# A minibinder against a Bacillota tunicamycin resistance protein

Target sequence: MIIMINGAFGVGKTTIANQLLNEIENSMLYDPEEIGYMLRNVIPIDIKRTESATGDFQDLDLWKELTVDMGKKLITKYELNLIVPMTIREIEYFHYIYNGFKSIDKQTYHFCLNASKETIYERLRERGEEEGNWCFQQTDKCLAAYNQYEFGEYIDTEKKSIDEIIQHIKGKLNLL

Starting binder, 66 residues: QPGWEDQGDQLAALAGFLEFVAQHDADDLAAFDEFIKDYTAEERAYLRRRREYYLAYERKRGKRAQ

Computed backbone of the complex, before any changes:
């Protein structure tokens, strides 16, 4: 099965993904941002500028294509369950990746962890991030997108403990 | 928002992280926070994820070893 955990930076998606890694047998973490960092380093600057004016590697068509293709290879070659923590804020990129994963494994699930801007900002401050830095700017972009578009199932993280979120997710997977 | 020129260097950050865990306990948050202090905000976000993945796999290995 493939379990996508989406959400803004600071929402707690890494914590949830790591807890699922411990509780789901025969599983691995698959973070597609590693593919993005590779593409950022190897693609010539003129090609990158043609595909994206903002410098977001998610705007590279090859990123979403390789994200799906890597998922396919991991499932078919190693027969592992994939836990996929990622931040997706473009609705077209979400549909491409989700539908691509769904075509590989019918047991594909997506959860978007959500919280208020104030709650996420407080978590970023507790980590020592400066107001208005890159983390805060990314949070604003993500929350605007999640308010405007439907990114599958939203989980309100403000009133749920980590254990409650995990039990909710596992109930959808029929693992309880 | 910066273009492609100011994206951070996650490969250099990874090399720093591997050196950090060779010399420190990754669960020591105070030592980790001092290690990441002078990185960019994007690199710090990457390094925090990398630390959490490292610790998660260590717990999984420790469960099998015990």
């Amino acid at each position: 099965m493939i379990i996508m955990i989406n959400g803004a930076f600071g929402v707690g998606k890494t914590t949830i993904a790591n807890q699922l890694l411990n509780e789901i047998e025969n599983s691995m973490l698959y973070d597609p941002e590693e593919i993005g960092y590779m593409l950022r380093n190897v693609i010539p600057i003129d090609i990158k500028r043609t595909e994206s004016a903002t410098g977001d590697f998610q705007d590279l068509d090859l990123w979403k294509e390789l994200t799906v293709d890597m998922g396919k290879k991991l499932i078919t070659k190693y027969e592992l369950n994939l836990i996929v923590p990622m931040t997706i804020r473009e609705i077209e990129y979400f549909h491409y990746i989700y539908n691509g994963f769904k075509s590989i494994d019918k047991q594909t699930y997506h959860f978007c962890l959500n919280a208020s801007k104030e709650t996420i900002y407080e978590r970023l401050r507790e980590r020592g991030e400066e107001e208005g830095n890159w983390c805060f700017q990314q949070t604003d972009k993500c929350l605007a997108a999640y308010n405007q578009y439907e990114f599958g199932e939203y989980i309100d993280t403000e009133k749920k403990s980590i254990d409650e979120i995990i039990q909710h997710i596992k109930g959808k997977l029929n693992l309880l | 928002q910066p273009g492609w020129e100011d994206q951070g260097d996650q490969l250099a950050a990874l090399a720093g992280f591997l050196e950090f865990v060779a010399q420190h306990d990754a669960d020591d948050l105070a030592a980790f926070d001092e290690f990441i202090k002078d990185y960019t905000a994007e690199e710090r976000a990457y390094l925090r994820r990398r630390r959490e993945y490292y610790l998660a796999y260590e717990r999984k290995r420790g469960k099998r070893a015990q």

The binder met the target in two main places. Its N-terminal loop and first helix lay against the stretch from target Tyr37 to Leu60, while its third helix ran from target Trp134 past Asp31, Glu33 and Glu34 to Leu21 and Leu29. All structures and binding outcomes here were predicted computationally, not measured. Each variant was compared with the reference, the best design up to that point.

## 1. Tyr57 to Leu

Binder Tyr57, in the third helix, packed against target Leu21 and hydrogen-bonded to the backbone of Leu29. Predicted affinity after mutation to Leu was essentially unchanged.

Leucine only grazed Leu21 and could not make the hydrogen bond, so the tyrosine's contacts seemed dispensable in this background. The starting design remained the reference.

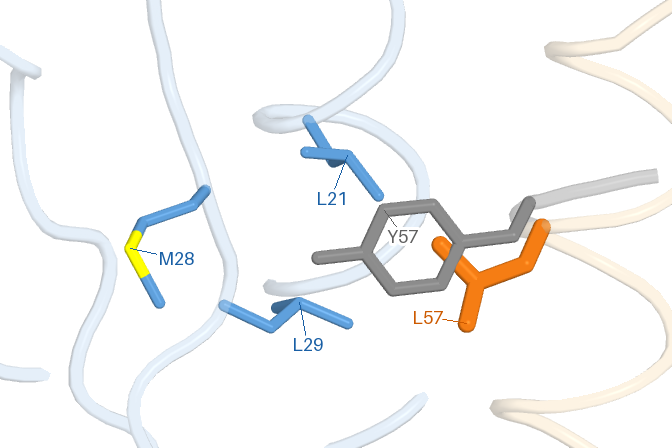
Tyr57 to Leu beside target Leu21, Met28 and Leu29, with the old side chain gray, the new one orange and target residues blue. The close-ups each come from a single predicted structure, whose polar contacts are dashed; some don't hold up in repeat predictions, and the text doesn't count them.

## 2. Glu42 to Lys

Binder Glu42, in the same helix, formed a salt bridge with target Arg40 and packed against Trp134. Mutation to Lys neither helped nor hurt modelled binding and was not kept.

Lysine still lay against Trp134, but the salt bridge went, as did binder Gln7's hydrogen bond to Arg40. Packing here may have mattered more than charge.

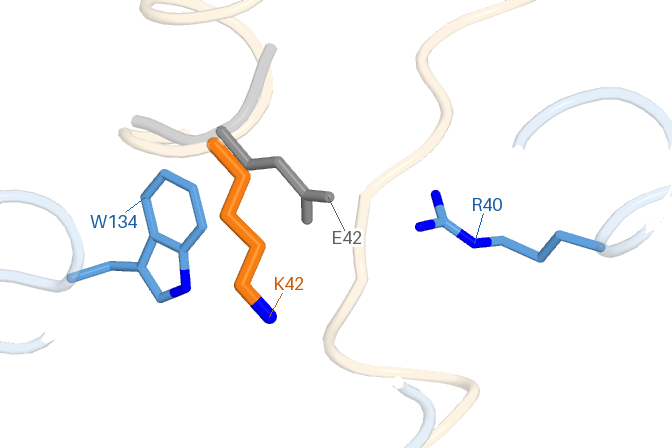
Glu42 to Lys with target Arg40 and Trp134.

## 3. Arg44 to His, Arg50 to Leu

These third-helix arginines formed salt bridges, binder Arg44 with target Glu129 and binder Arg50 with target Glu34. With His and Leu in their places, predicted binding fell sharply, and the variant was dropped.

The binder could no longer be placed reliably. Removing two positive charges that faced acidic residues was a plausible cause, though their separate contributions were unknown.

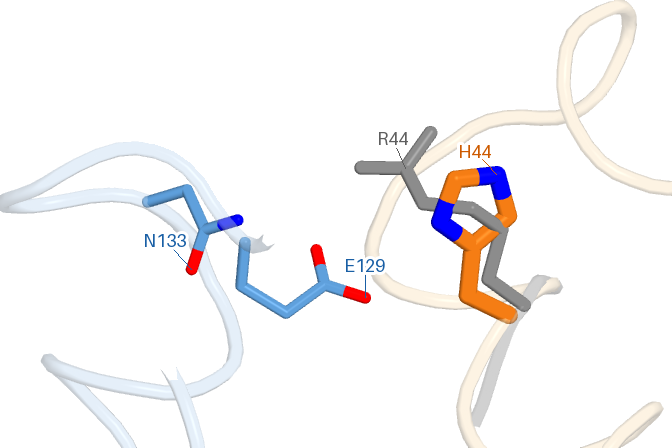
Arg44 to His, overlaid on the reference pose, with target Glu129 and Asn133.

## 4. Trp4 to Thr, Arg49 to Asn

Binder Trp4 nestled among target Ile45, Lys48, Arg49, Phe57, Leu60 and their neighbors, hydrogen-bonding to the backbone of Lys48 and Ser52. The binder's own Arg49 formed salt bridges with target Asp31 and Glu33 and a hydrogen bond with Tyr37. For computed binding, substituting Thr and Asn was severely detrimental.

No dependable pose emerged, and the reference stood. Threonine was presumably too small for the pocket, and asparagine too short and uncharged for the acidic pair; either could have been responsible.

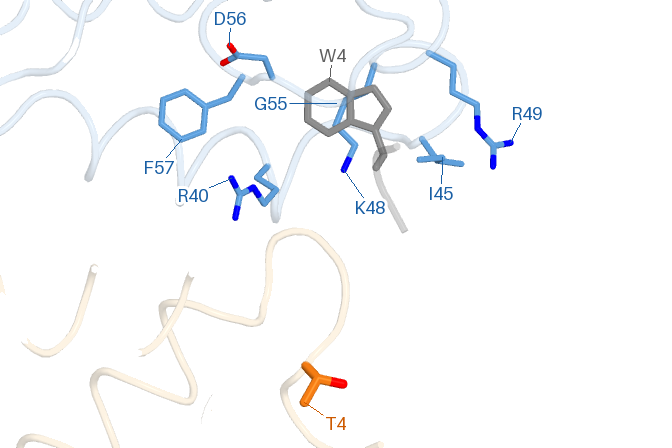
Trp4 to Thr, overlaid on the reference pose, with target residues including Ile45, Lys48 and Phe57.

## 5. Trp4 to Gln, Arg49 to Tyr

The binder's pocket-filling Trp4 and salt-bridging Arg49 next became Gln and Tyr. The prediction for this pair was strongly unfavorable, and it was discarded.

The docking was again uncertain. Longer replacements still supplied neither an indole for the pocket nor a positive charge for the acids, which probably explained the loss without showing which mattered more.

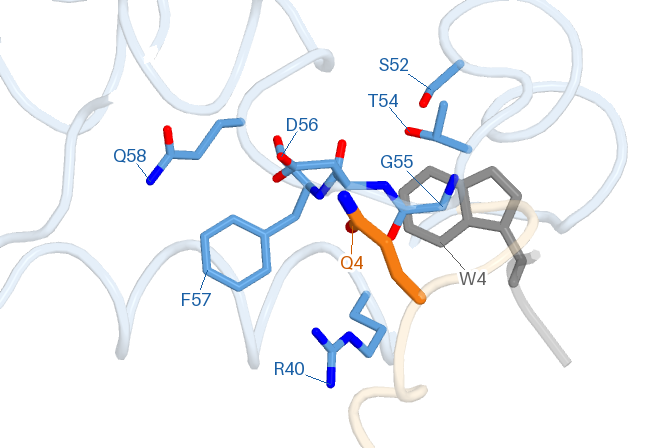
Trp4 to Gln, overlaid on the reference pose, with target residues including Ser52, Gly55 and Phe57.

## 6. Glu52 to Thr

Binder Glu52, in the third helix, touched target Thr14 and hydrogen-bonded through its backbone to Asn18. With Thr here, expected affinity stayed about level, leaving the reference in place.

The backbone bond survived, and binder Arg49 picked up a contact with Thr14, suggesting that the glutamate side chain had added little.

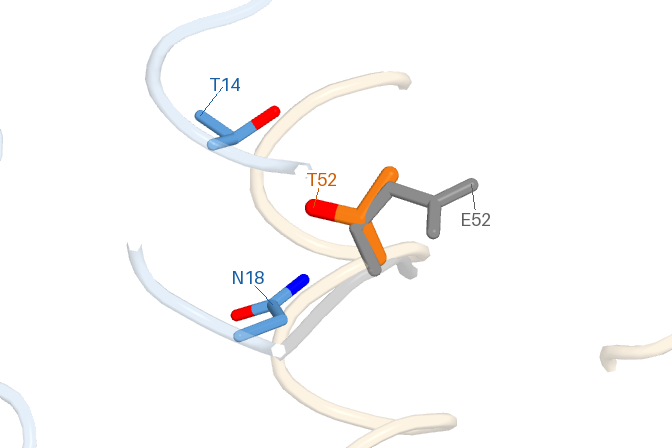
Glu52 to Thr with target Thr14 and Asn18.

## 7. Glu5 to Asp

Binder Glu5, in the N-terminal loop, paired with target Arg49. Shortening it to Asp made no real difference to modelled binding and was not adopted.

The salt bridge persisted, probably because the loop and the long arginine could accommodate one fewer methylene.

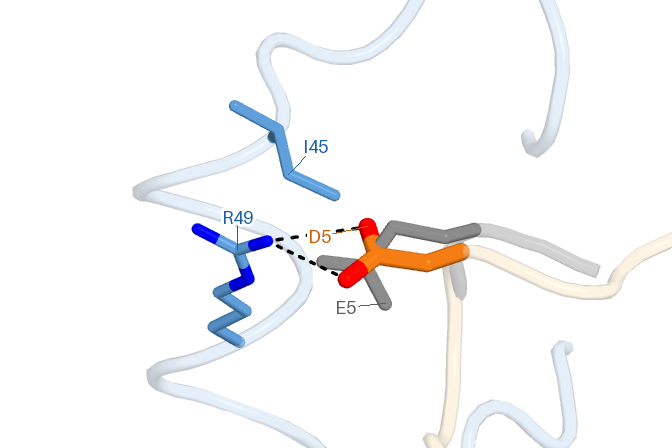
Glu5 to Asp with target Ile45 and Arg49.

## 8. Gln10 to Pro, Ala22 to Arg, Tyr57 to Val

Binder Gln10, at the start of the first helix, touched target Tyr37 and hydrogen-bonded to Arg40. Ala22, further along, made no consistent target contact, while Tyr57 engaged target Leu21 and Leu29. With Pro, Arg and Val respectively, predicted binding increased, and this variant became the reference.

Pro10 kept the Tyr37 contact but lost the hydrogen bond, Arg22 stayed clear of the target, and Val57 only brushed Leu21. Binder Leu11 shifted from target Asn41 onto Tyr37 and Met38, and binder Asp9 gained a hydrogen bond to Asn41. Proline suits a helix's first turn and may have organized this segment, but no mutation was isolated.

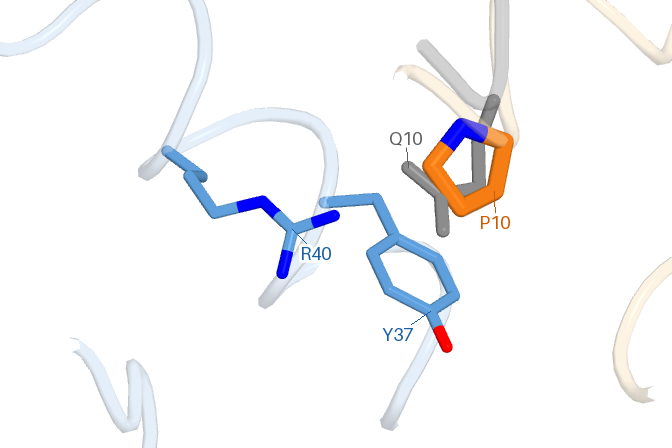
Gln10 to Pro with target Tyr37 and Arg40.

## 9. Asp33 to Glu, Val57 to Tyr

Binder Asp33, in the second helix, had no lasting target contact, and Val57 scarcely reached target Leu21. Changing them to Glu and Tyr was beneficial for computed binding, and both were carried forward.

Tyr57 packed against target Leu21 and Leu29 and recovered its hydrogen bond to the Leu29 backbone. That was the visible explanation, although binder Glu33, still away from the target, might have helped by stabilizing its helix.

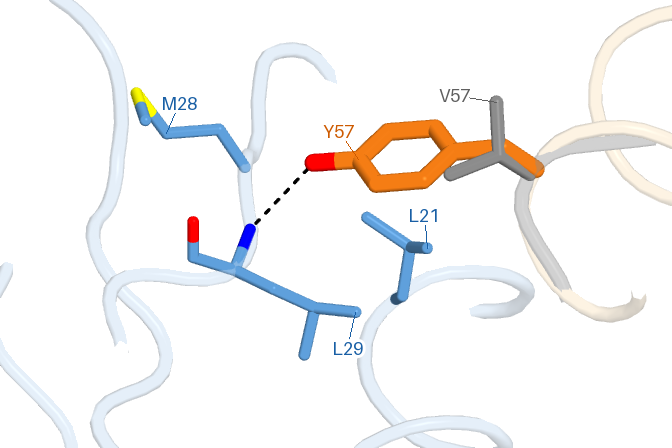
Val57 to Tyr with target Leu21, Met28 and Leu29.

## 10. Gly3 to Ser

Binder Gly3 skimmed the target loop of Ala53, Thr54 and Gly55. For mutation to Ser, the predicted effect was neutral, so glycine stayed.

Serine lightly touched only Gly55, apparently finding little to grip. Binder Arg48 regained a salt bridge to target Glu129, lost in the previous variant, without evident benefit.

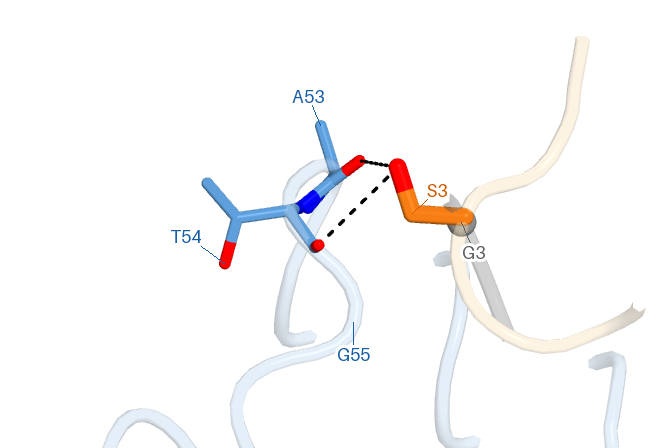
Gly3 to Ser with target Ala53, Thr54 and Gly55.

## 11. Tyr57 to Lys

Binder Tyr57 covered target Leu21 and Leu29 in the reference. Predicted affinity after mutation to Lys was greatly reduced, and the variant was set aside.

No convincing complex was obtained. Since Leu and Val had been tolerated earlier, the likely problem was placing a charge against this hydrophobic patch, beyond simply losing the ring.

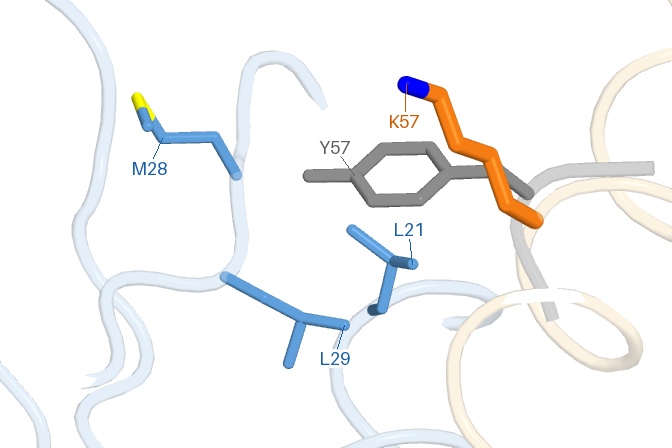
Tyr57 to Lys, overlaid on the reference pose, with target Leu21, Met28 and Leu29.

## 12. Ala45 to Asp, Tyr57 to Leu

Binder Ala45, in the third helix, made glancing contact with target Trp134 and Cys135, while Tyr57 lay on target Leu21 and Leu29. Introducing Asp and Leu left modelled binding much as it was, and the reference was retained.

Asp45 reached target Phe9, whereas Leu57 hardly met Leu21 and lacked the bond to Leu29. The mutations could have been individually neutral or could have offset each other.

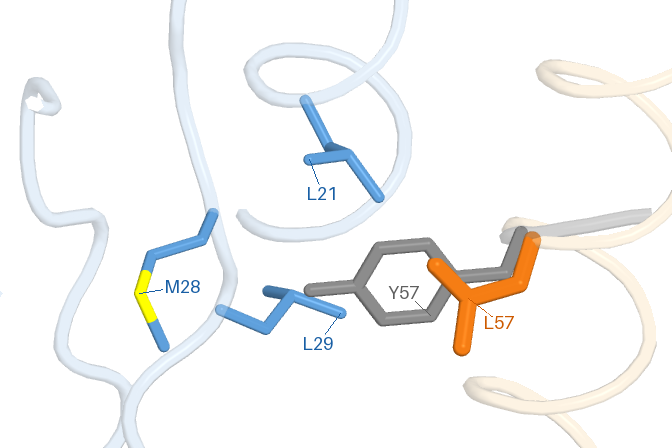
Tyr57 to Leu with target Leu21, Met28 and Leu29.

## 13. Gly8 to Gln

Binder Gly8, in the loop before the first helix, hydrogen-bonded through its backbone to target Arg40. Mutation to Gln caused a large decrease in predicted binding and was rejected.

Glutamine made only marginal contact with Arg40, the hydrogen bond disappeared, and binder Leu11 came off target Met38. The loop may have needed a conformation that glycine adopts more easily than other residues.

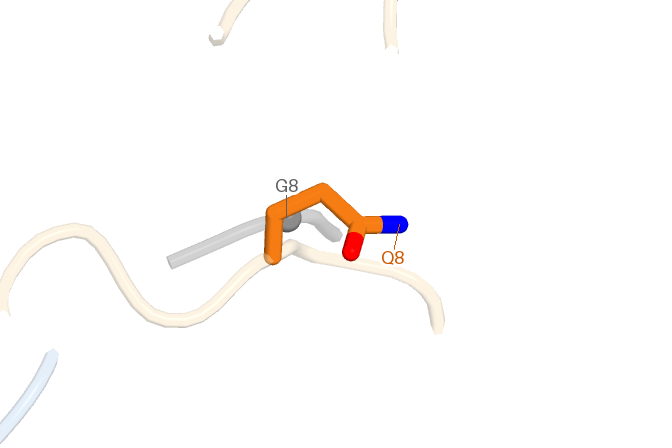
Close-up of Gly8 to Gln, with no target residue near enough to draw.

## 14. Ala45 to Asp

Binder Ala45, just touching target Trp134 and Cys135, was now changed to Asp alone. This was beneficial for computed binding and gave a new reference.

Asp45 packed against target Phe9 and Trp134, while binder Arg48 and Arg49 regained their bonds to target Glu129 and Tyr37. The larger side chain probably filled space and may have steadied those arginines, although both bonds had also returned in variant 12. That variant differed only by Leu57, implying that losing the tyrosine had cancelled the gain.

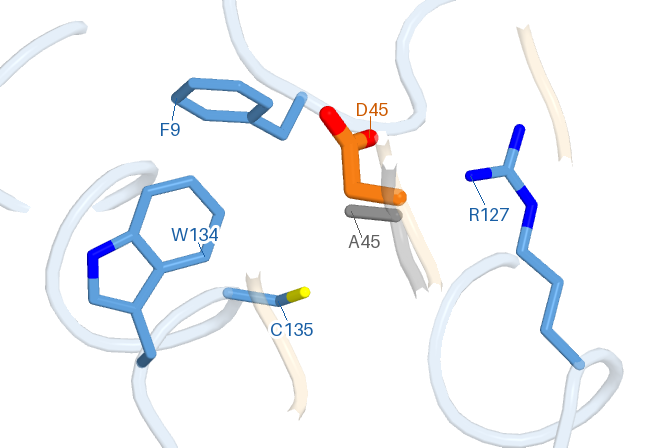
Ala45 to Asp with target Phe9, Arg127, Trp134 and Cys135.

## 15. Gly3 to Ser, Gly62 to Glu

Binder Gly3 bordered target Ala53 to Gly55, and Gly62, late in the third helix, had no persistent target contact. With Ser and Glu, the binding prediction was neutral, and neither was kept.

Ser3 brushed target Thr54 and Gly55, Glu62 stayed off the interface, and binder Lys60 lost a hydrogen bond to the target Ile24 backbone. Both mutations seemed too peripheral to matter.

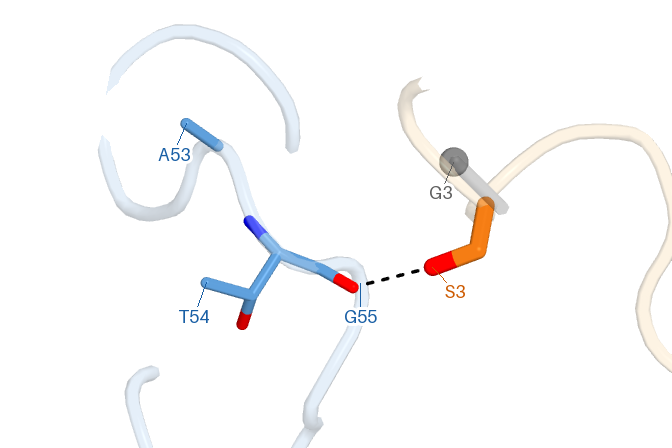
Gly3 to Ser with target Ala53, Thr54 and Gly55.

## The final design and what the target wants

Variant 14 was best overall, with a confidently modelled interface and far better predicted binding than the start. It carried Gln10 to Pro, Ala22 to Arg, Asp33 to Glu and Ala45 to Asp.

Final sequence: QPGWEDQGDPLAALAGFLEFVRQHDADDLAAFEEFIKDYTAEERDYLRRRREYYLAYERKRGKRAQ

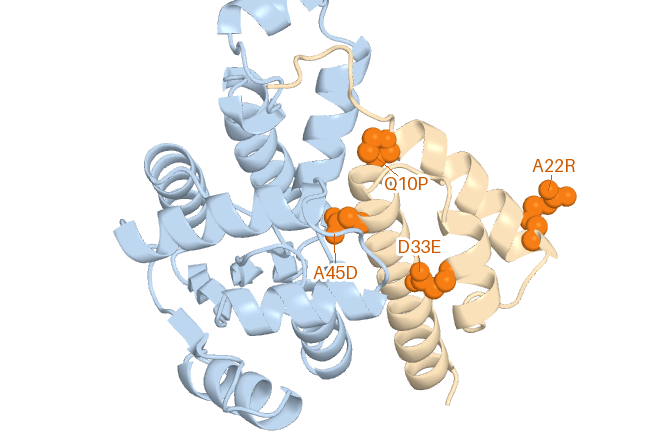
The final complex, with the target pale blue, the binder pale orange and side chains differing from the start as orange spheres.

In the binder's N-terminal segment, the predictions favored a large aromatic, Trp4, in the pocket by target Ile45 and Phe57, and Gly8 beside target Arg40. The best design also placed nonpolar Pro10 and Leu11 on target Tyr37.

Along the third helix, they favored positive charges facing target acids: Arg44 toward Glu129, Arg49 toward Asp31 and Glu33, and Arg50 toward Glu34. These arginines and Trp4 were only replaced in pairs, so their individual importance remained inferred. Asp45 was preferred to alanine against target Phe9 and Trp134, and Tyr57 to leucine on target Leu21 and Leu29 in the later background. Binder Tyr53 was well embedded but never varied.

Binder positions 3, 5, 42, 52 and 62 tolerated the substitutions tried. The predictions argued against lysine at 57, glutamine at 8, and stripping out Trp4 with Arg49, or Arg44 with Arg50.